# Substitutions in a minibinder against UPF0102 protein AQZ59_00039

This site on the UPF0102 protein AQZ59_00039, from Actinomycetaceae, poses a mixed chemical problem. A strand offers backbone groups for hydrogen bonding, while a nearby helix and loops present hydrophobic side chains among charged ones. The 93-residue minibinder has to cover the greasy surface without burying unpaired polar groups. All structures and outcomes here are computed rather than measured, and real binding may differ.

Target sequence: MTNNELGAWGENLAATYLTHQGWTILARNWRTRGGEIDIVGFDPQRNAIVAVEVKTRRTHRAGTPAEAVTALKVNRIKGLLLQWLLDHRSFGTQIGVDVVTVDLAGDRHELTHLKGVEL

Starting binder sequence: SNPPTVIALPINDDFAVVITLDIDVTKNKRSLTWTFEVLDKNGNPVDLGITKDDFKLEADFDDEKKIATVHIELTAMGKTEKYDVTVPYEVNQ

Backbone model:
């Protein structure tokens, strides 16, 4: 499986997981001049529109989910989410940035959802 | 610890206000504190002359459902917009 195929597979797993948690998927691979958001979703439990960064990792040397995203990256994703909200006129709810990691171990995987990475 | 509650409100097609809420509910206390920033569509801070005097924030607490309804009025660019945002909370201590 190529790195591109692995990333697409991990994103599909994340979207499926979020849907099973009751989320509505609003956008996938949303691109603008400043970058890309992997998933934009609505979390009914938080009543929030959330940008989700998905990381698929192959080894047991992968760090914790919190180590997958730096503060600078969170601020960039926050800006991208604001652009999405302005473009789609989707305001008046909570907003958030989440990380989903998909860690491979042989022929198995482990999905971890870190909610509310510091904004 | 818990992440803060963050709300985005539009000013116009180019700017947004991001409000960070701290809702603290204990047996004997219900409080709402907040800060804000004004951002352009790239997430960069901008100075549009907006201050806290341009906002009115109030919260109604439903102790059975553990939901706060936050009523927000923002006056900017000659318009007053009103928003109601529901925010789940947990009772601390």
């Amino acid at each position: 499986m190529t790195n591109n195929e692995l990333g697409a597979w991990g994103e599909n797993l994340a979207a499926t997981y979020l849907t099973h948690q009751g989320w509505t998927i609003l956008a996938r691979n949303w691109r603008t001049r400043g970058g890309e958001i992997d998933i934009v979703g609505f979390d009914p439990q938080r009543n929030a529109i959330v940008a989700v960064e998905v990381k698929t990792r192959r080894t047991h040397r992968a760090g914790t989910p919190a180590e997958a995203v730096t503060a600078l990256k969170v601020n960039r994703i926050k800006g991208l989410l604001l652009q999405w909200l302005l473009d789609h006129r989707s305001f008046g709810t909570q907003i958030g940035v989440d990380v989903v990691t998909v860690d491979l171990a042989g022929d198995r995987h482990e999905l971890t959802h870190l909610k509310g990475v510091e904004l | 610890s818990n992440p803060p509650t963050v709300i985005a409100l539009p000013i116009n097609d180019d700017f947004a206000v991001v409000i960070t809420l701290d809702i603290d509910v204990t047996k004997n206390k219900r409080s709402l504190t907040w800060t804000f920033e004004v951002l352009d569509k790239n997430g960069n801070p901008v100075d549009l002359g907006i201050t806290k005097d341009d906002f009115k924030l109030e919260a109604d607490f439903d102790d059975e459902k553990k939901i706060a309804t936050v009523h927000i009025e923002l006056t900017a660019m000659g318009k007053t917009e009103k928003y109601d945002v529901t925010v789940p909370y947990e009772v601390n201590q």

Each design is compared with the parent sequence, meaning the best one so far.

## A8T

If A8T is introduced, the predicted verdict for binding is severe impairment. Binder A8, in strand 1, rests against target F91 and I95, whereas the threonine design cannot be placed reliably. A branched, polar side chain probably fits this hydrophobic spot poorly. Alanine stays.

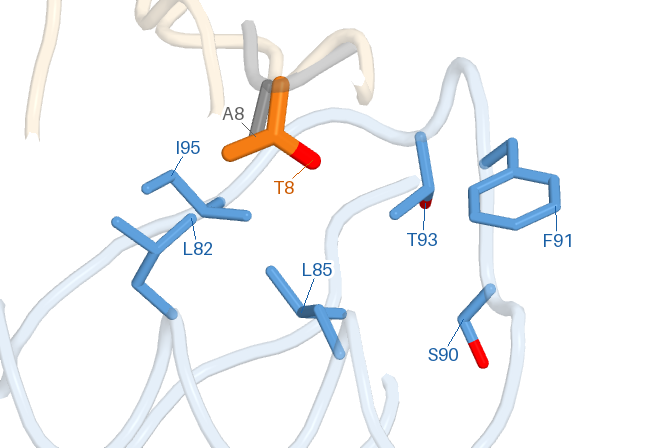
A8T near target F91 and I95, with the old side chain gray, the new one orange and target residues blue. Dashes in these pictures mark polar contacts in a single prediction; the discussion ignores those that don't recur across predictions.

## V6Y

The V6Y variant is predicted to bind far better. In strand 1, valine pairs with the backbone of target I95 and touches the I95 and L119 side chains. Tyrosine keeps all this, reaches target E118 and hydrogen bonds to the L119 backbone, while binder V18 gains contact with I95. The ring's broader coverage plausibly explains the gain. This design becomes the parent sequence.

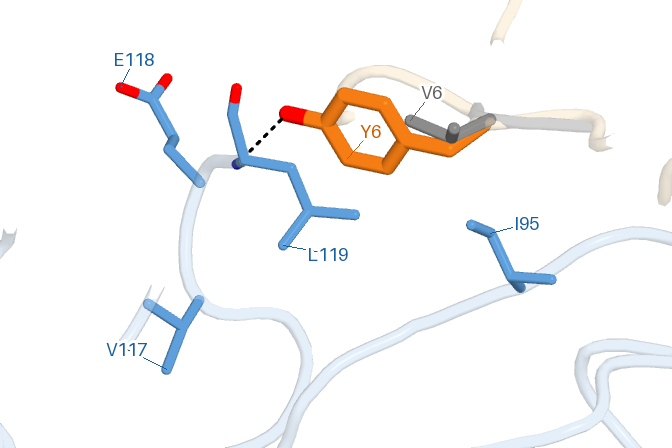
V6Y beside target I95, E118 and L119.

## A8H and P10I

With A8H and P10I applied, modelled binding is greatly reduced. Histidine trades target F91 for L82, L85 and a hydrogen bond to the S90 backbone. Isoleucine, also in strand 1, keeps proline's contact with target F91 and adds L86. Binder V18 loses target L82, so histidine may crowd the interface, although neither substitution is isolated. Both are dropped.

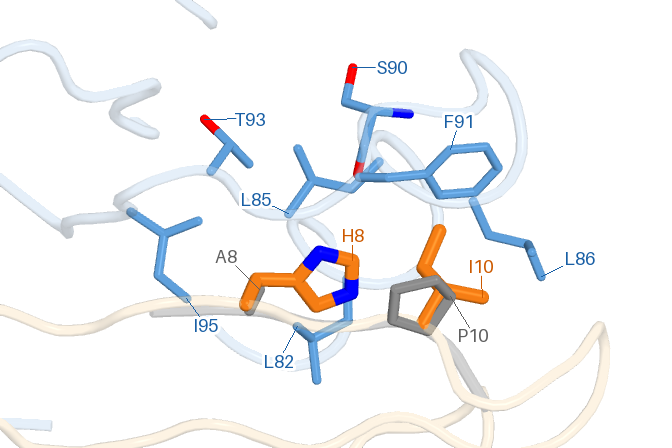
A8H and P10I among target L82, L85, L86 and F91.

## Y6K

Introducing Y6K is expected to impair binding sharply. Lysine preserves the hydrogen bonds to target I95 and L119 but gives up packing against I95 and E118. Those bonds apparently cannot make up for the missing ring, and tyrosine stays.

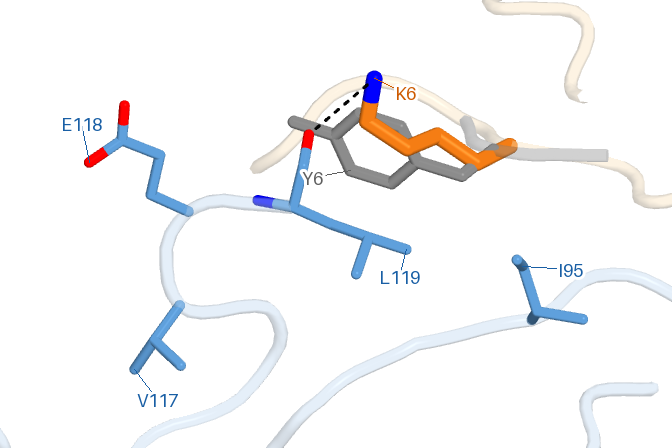
Y6K beside target I95, E118 and L119.

## Y6F and L9I

The variant with Y6F and L9I binds worse in the prediction. Phenylalanine retains the ring contacts but lacks the hydroxyl to bond with target L119. Binder A8 also loses its backbone pairing with target G92 and T93. Either residue at binder position 9 only grazes target F91. The cost cannot be assigned to one substitution, and neither is kept.

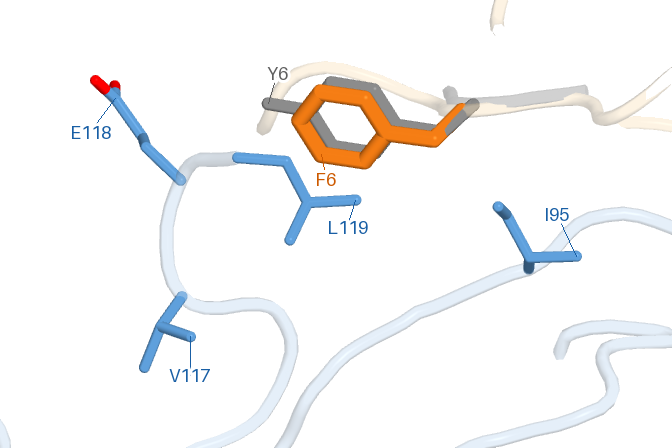
Y6F beside target I95, E118 and L119.

## K41R

With K41R applied, predicted binding is maintained. This binder loop residue still touches target L86, and arginine adds a salt bridge to D87 and a backbone hydrogen bond to Q83. Competition from water may leave these additions worth little. The parent sequence stands.

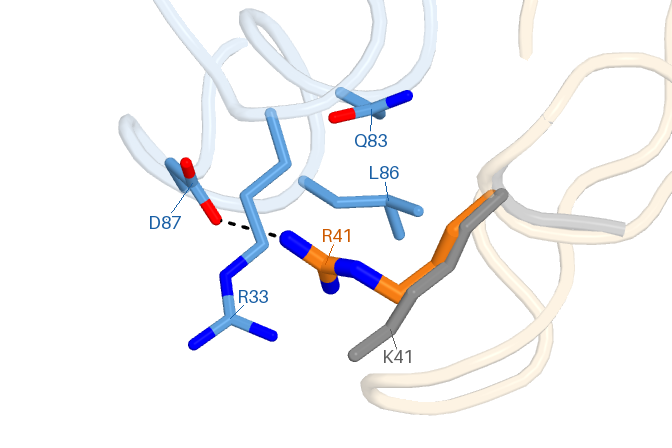
K41R near target Q83, L86 and D87.

## A8E and G43S

If A8E and G43S are introduced, the computed verdict is a large loss of binding, and no dependable complex emerges. Binder G43 only skims target G79 and L82, whereas A8 lies against hydrophobic F91 and I95. Burying a carboxylate there is the likelier cause, but both substitutions are discarded.

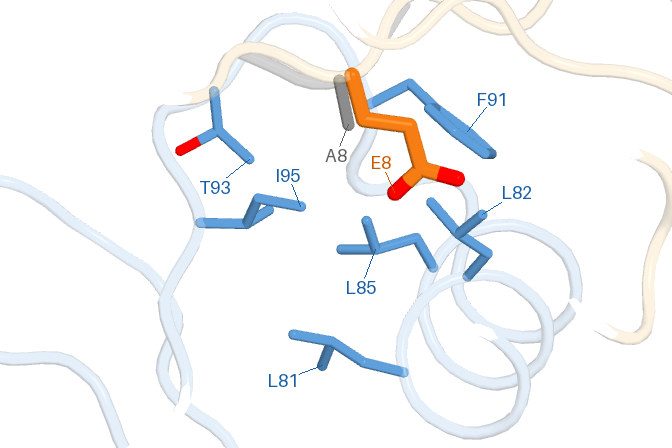
A8E laid onto the parent's pose, near target L82, F91 and I95.

## Y6M

The Y6M variant is expected to bind far worse. Methionine holds on to target I95 but loses E118 and L119. A flexible hydrophobic chain seems a poor replacement for a flat ring, so tyrosine remains.

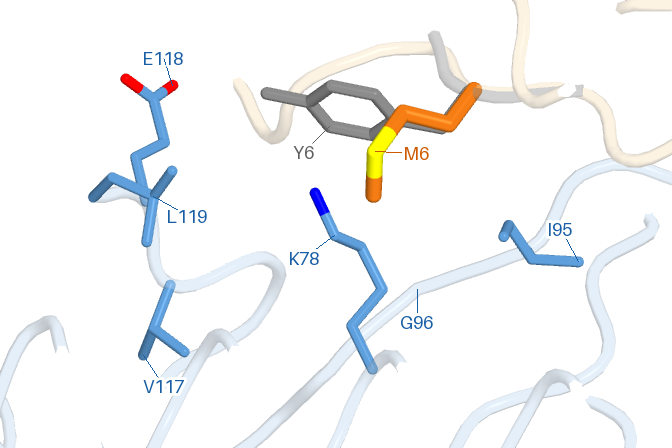
Y6M near target I95, E118 and L119.

## Y6F and N12G

With Y6F and N12G applied, computed binding is about the same. Phenylalanine again keeps the packing without the bond to target L119, and binder position 12 stays at the fringe of target L86. Binder A8 loses its backbone pairing here too. Unless glycine compensates, neither that pairing nor the hydroxyl appears essential. The pair is not carried forward.

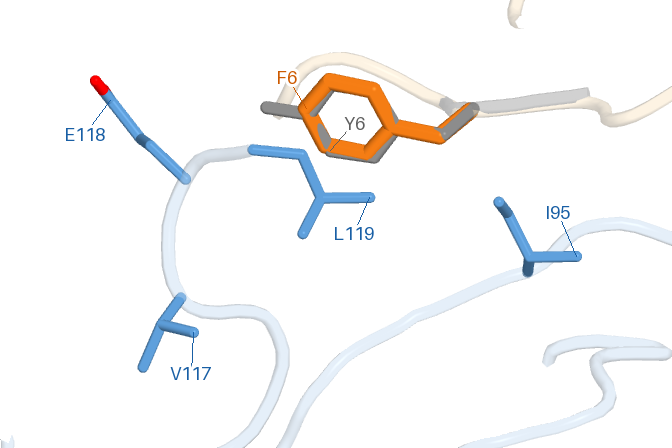
Y6F with target I95, V117, E118 and L119.

## I23L and T86D

If I23L and T86D are introduced, the predicted verdict for binding is improvement. Binder position 23, in strand 2, has no lasting target contact either way. In strand 6, aspartate keeps the backbone hydrogen bonds to target N47 and Q94 but loses threonine's side-chain bond to N47. The contacts do not explain the gain. Both substitutions enter the parent sequence.

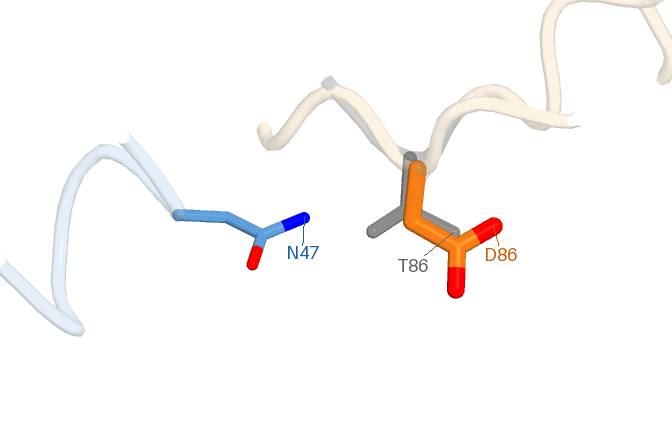
T86D beside target N47.

## E37D

The E37D variant is modelled to bind about equally well. Shortening this strand 3 side chain breaks its salt bridge with target K78, which suggests that the ion pair contributes little. Glutamate is retained.

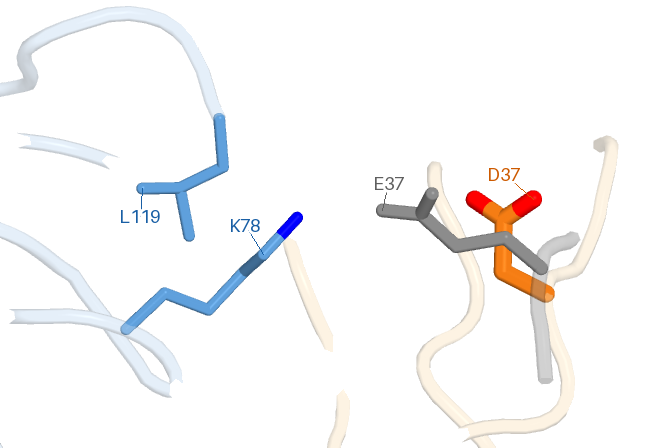
E37D near target K78 and L119.

## P10K

With P10K applied, predicted binding is enhanced. Proline touches only target F91, while lysine spans F91 and L86, and binder D13 also settles against L86. Lysine's methylene groups may cover more hydrophobic surface, and removing proline may ease the geometry of strand 1. K10 joins the parent sequence.

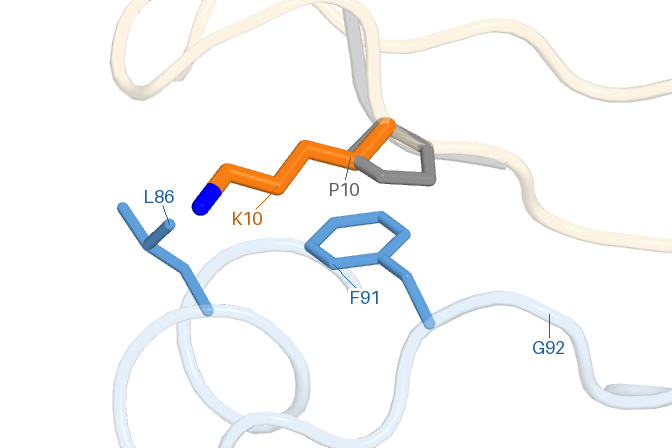
P10K beside target L86 and F91.

## Y83S

Introducing Y83S brings essentially no change in expected binding. Tyrosine in strand 6 leans on target G92, which serine hardly reaches. This ring appears dispensable, though the parent sequence keeps it.

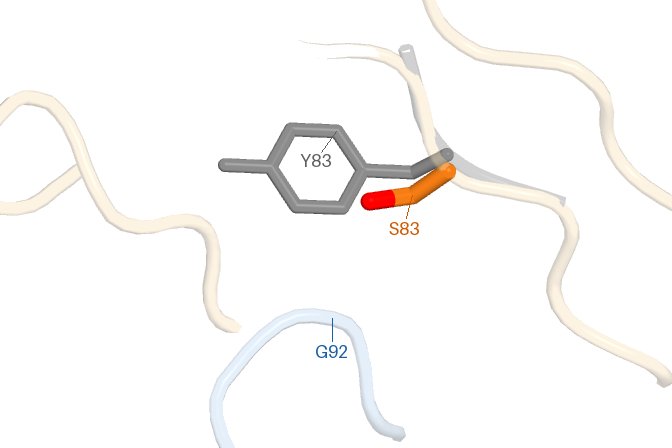
Y83S beside target G92.

## V18L

The V18L variant binds about equally in the prediction. In strand 2, leucine keeps target I95 and exchanges L82 for L119. One hydrophobic contact probably offsets the other, and valine stays.

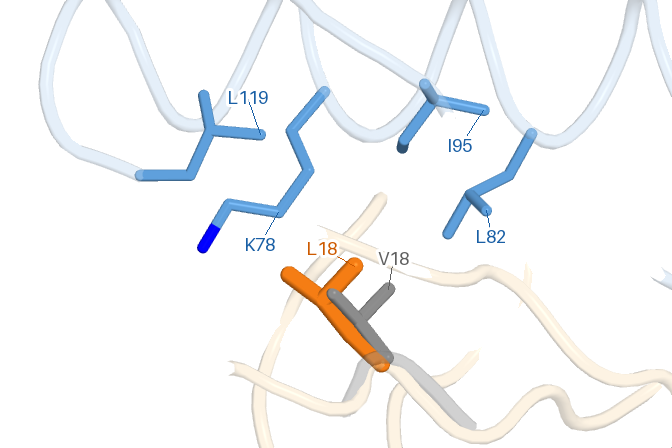
V18L among target L82, I95 and L119.

## K10R

With K10R applied, modelled binding is maintained. Arginine retains target F91 but lets go of L86, so that contact alone is unlikely to explain lysine's advantage over proline. Lysine is kept.

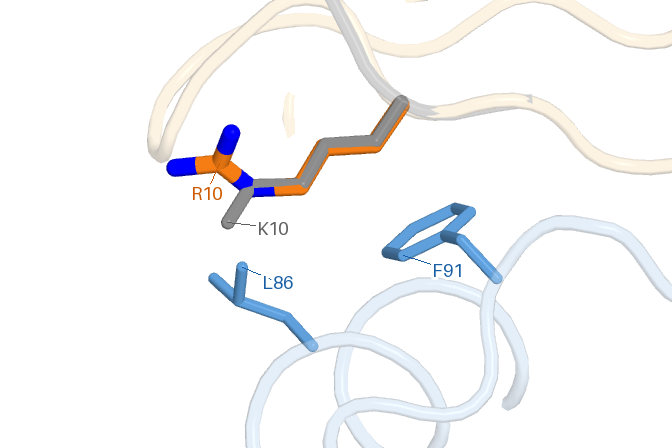
K10R beside target L86 and F91.

## Y6R and D13F

If Y6R and D13F are introduced, the expected verdict for binding is severe impairment. In the parent, binder Y6 engages target I95 and L119, and loop residue D13 touches target L86. The new design finds no trustworthy placement. Losing the ring fits the lysine and methionine results, although D13F may contribute. Neither is adopted.

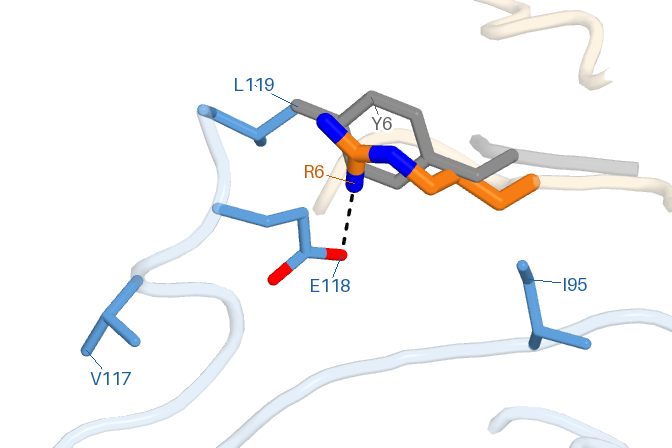
Y6R near target I95, E118 and L119.

## L9P and D86A

The variant with L9P and D86A is predicted to bind far worse. Alanine preserves the backbone bonds to target N47 and Q94, and binder position 9 remains marginal to the interface. Its neighbours suffer, however: A8 loses target F91 and K10 loses target L86. Proline may distort strand 1, though its effect is not isolated. Both are dropped.

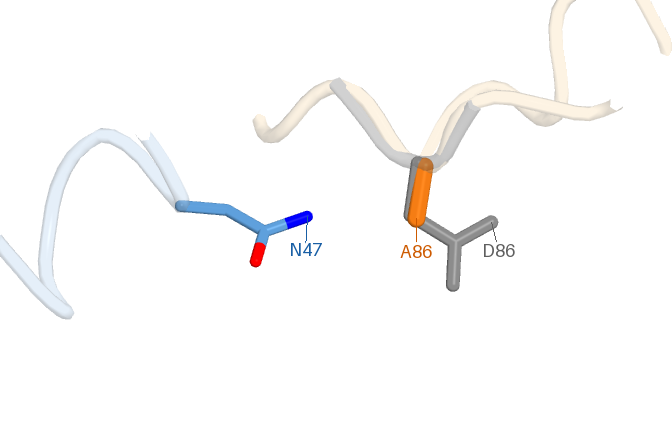
D86A beside target N47.

## D86N

With D86N applied, computed binding holds steady. Asparagine makes the same backbone bonds to target N47 and Q94, implying that a negative charge is unnecessary here. Aspartate remains.

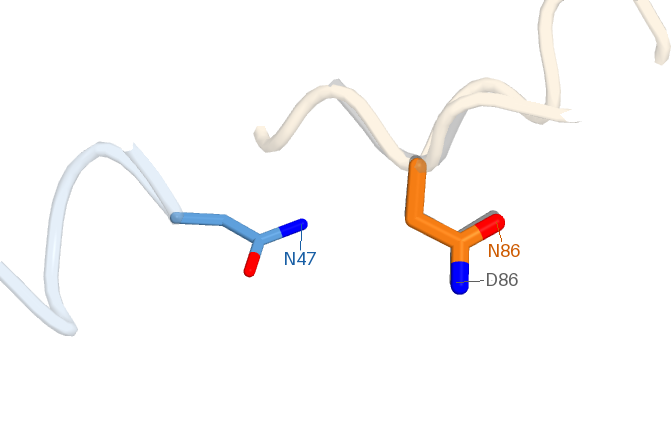
D86N beside target N47.

## V85T

If V85T is introduced, predicted binding is essentially unchanged. Valine in strand 6 only brushes target G92 and Q94, while threonine hydrogen bonds to Q94. Binder V18 and V87 lose contact with target L82 and Q94 respectively, perhaps cancelling any benefit. Valine stays.

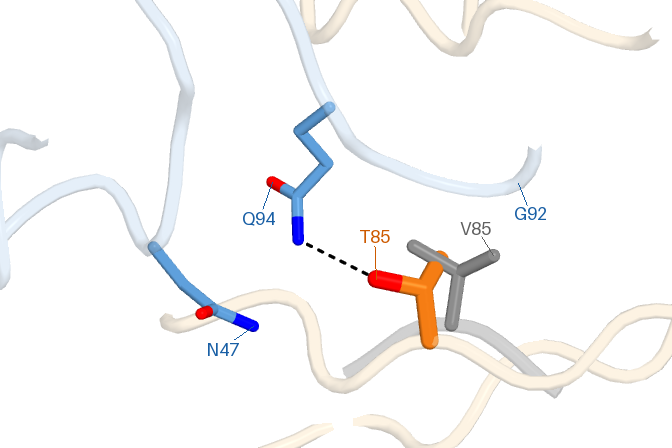
V85T near target N47, G92 and Q94.

## The resulting sequence and the target's preferences

The best design carries V6Y, P10K, I23L and T86D. It ranks far above the start, and its interface is predicted with confidence.

Final binder sequence: SNPPTYIALKINDDFAVVITLDLDVTKNKRSLTWTFEVLDKNGNPVDLGITKDDFKLEADFDDEKKIATVHIELTAMGKTEKYDVDVPYEVNQ

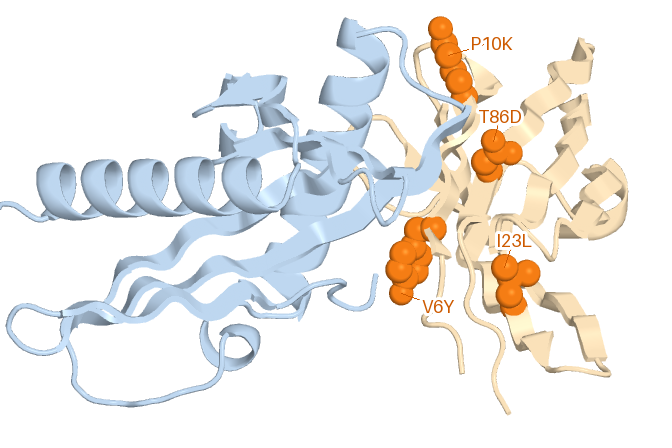
The whole final complex, with the target pale blue, the binder pale orange and side chains that differ from the start as orange spheres.

The predictions favor an interface built on binder strand 1, paired with the target backbone at G92, T93 and I95. Binder position 6 wants an aromatic ring toward target L119, with tyrosine best supported. Position 8 wants a small nonpolar side chain, alanine, against target F91 and I95. At position 10, lysine or arginine suits the surface around target F91.

Around this core, binder A16, V18 and L39 cover target L82, and position 86 bonds through its backbone to target N47 and Q94, as either aspartate or asparagine. Peripheral salt bridges and hydrogen bonds make little predicted difference. The choices to avoid are flexible, non-aromatic side chains at binder position 6, larger or polar ones at position 8, and probably proline at position 9.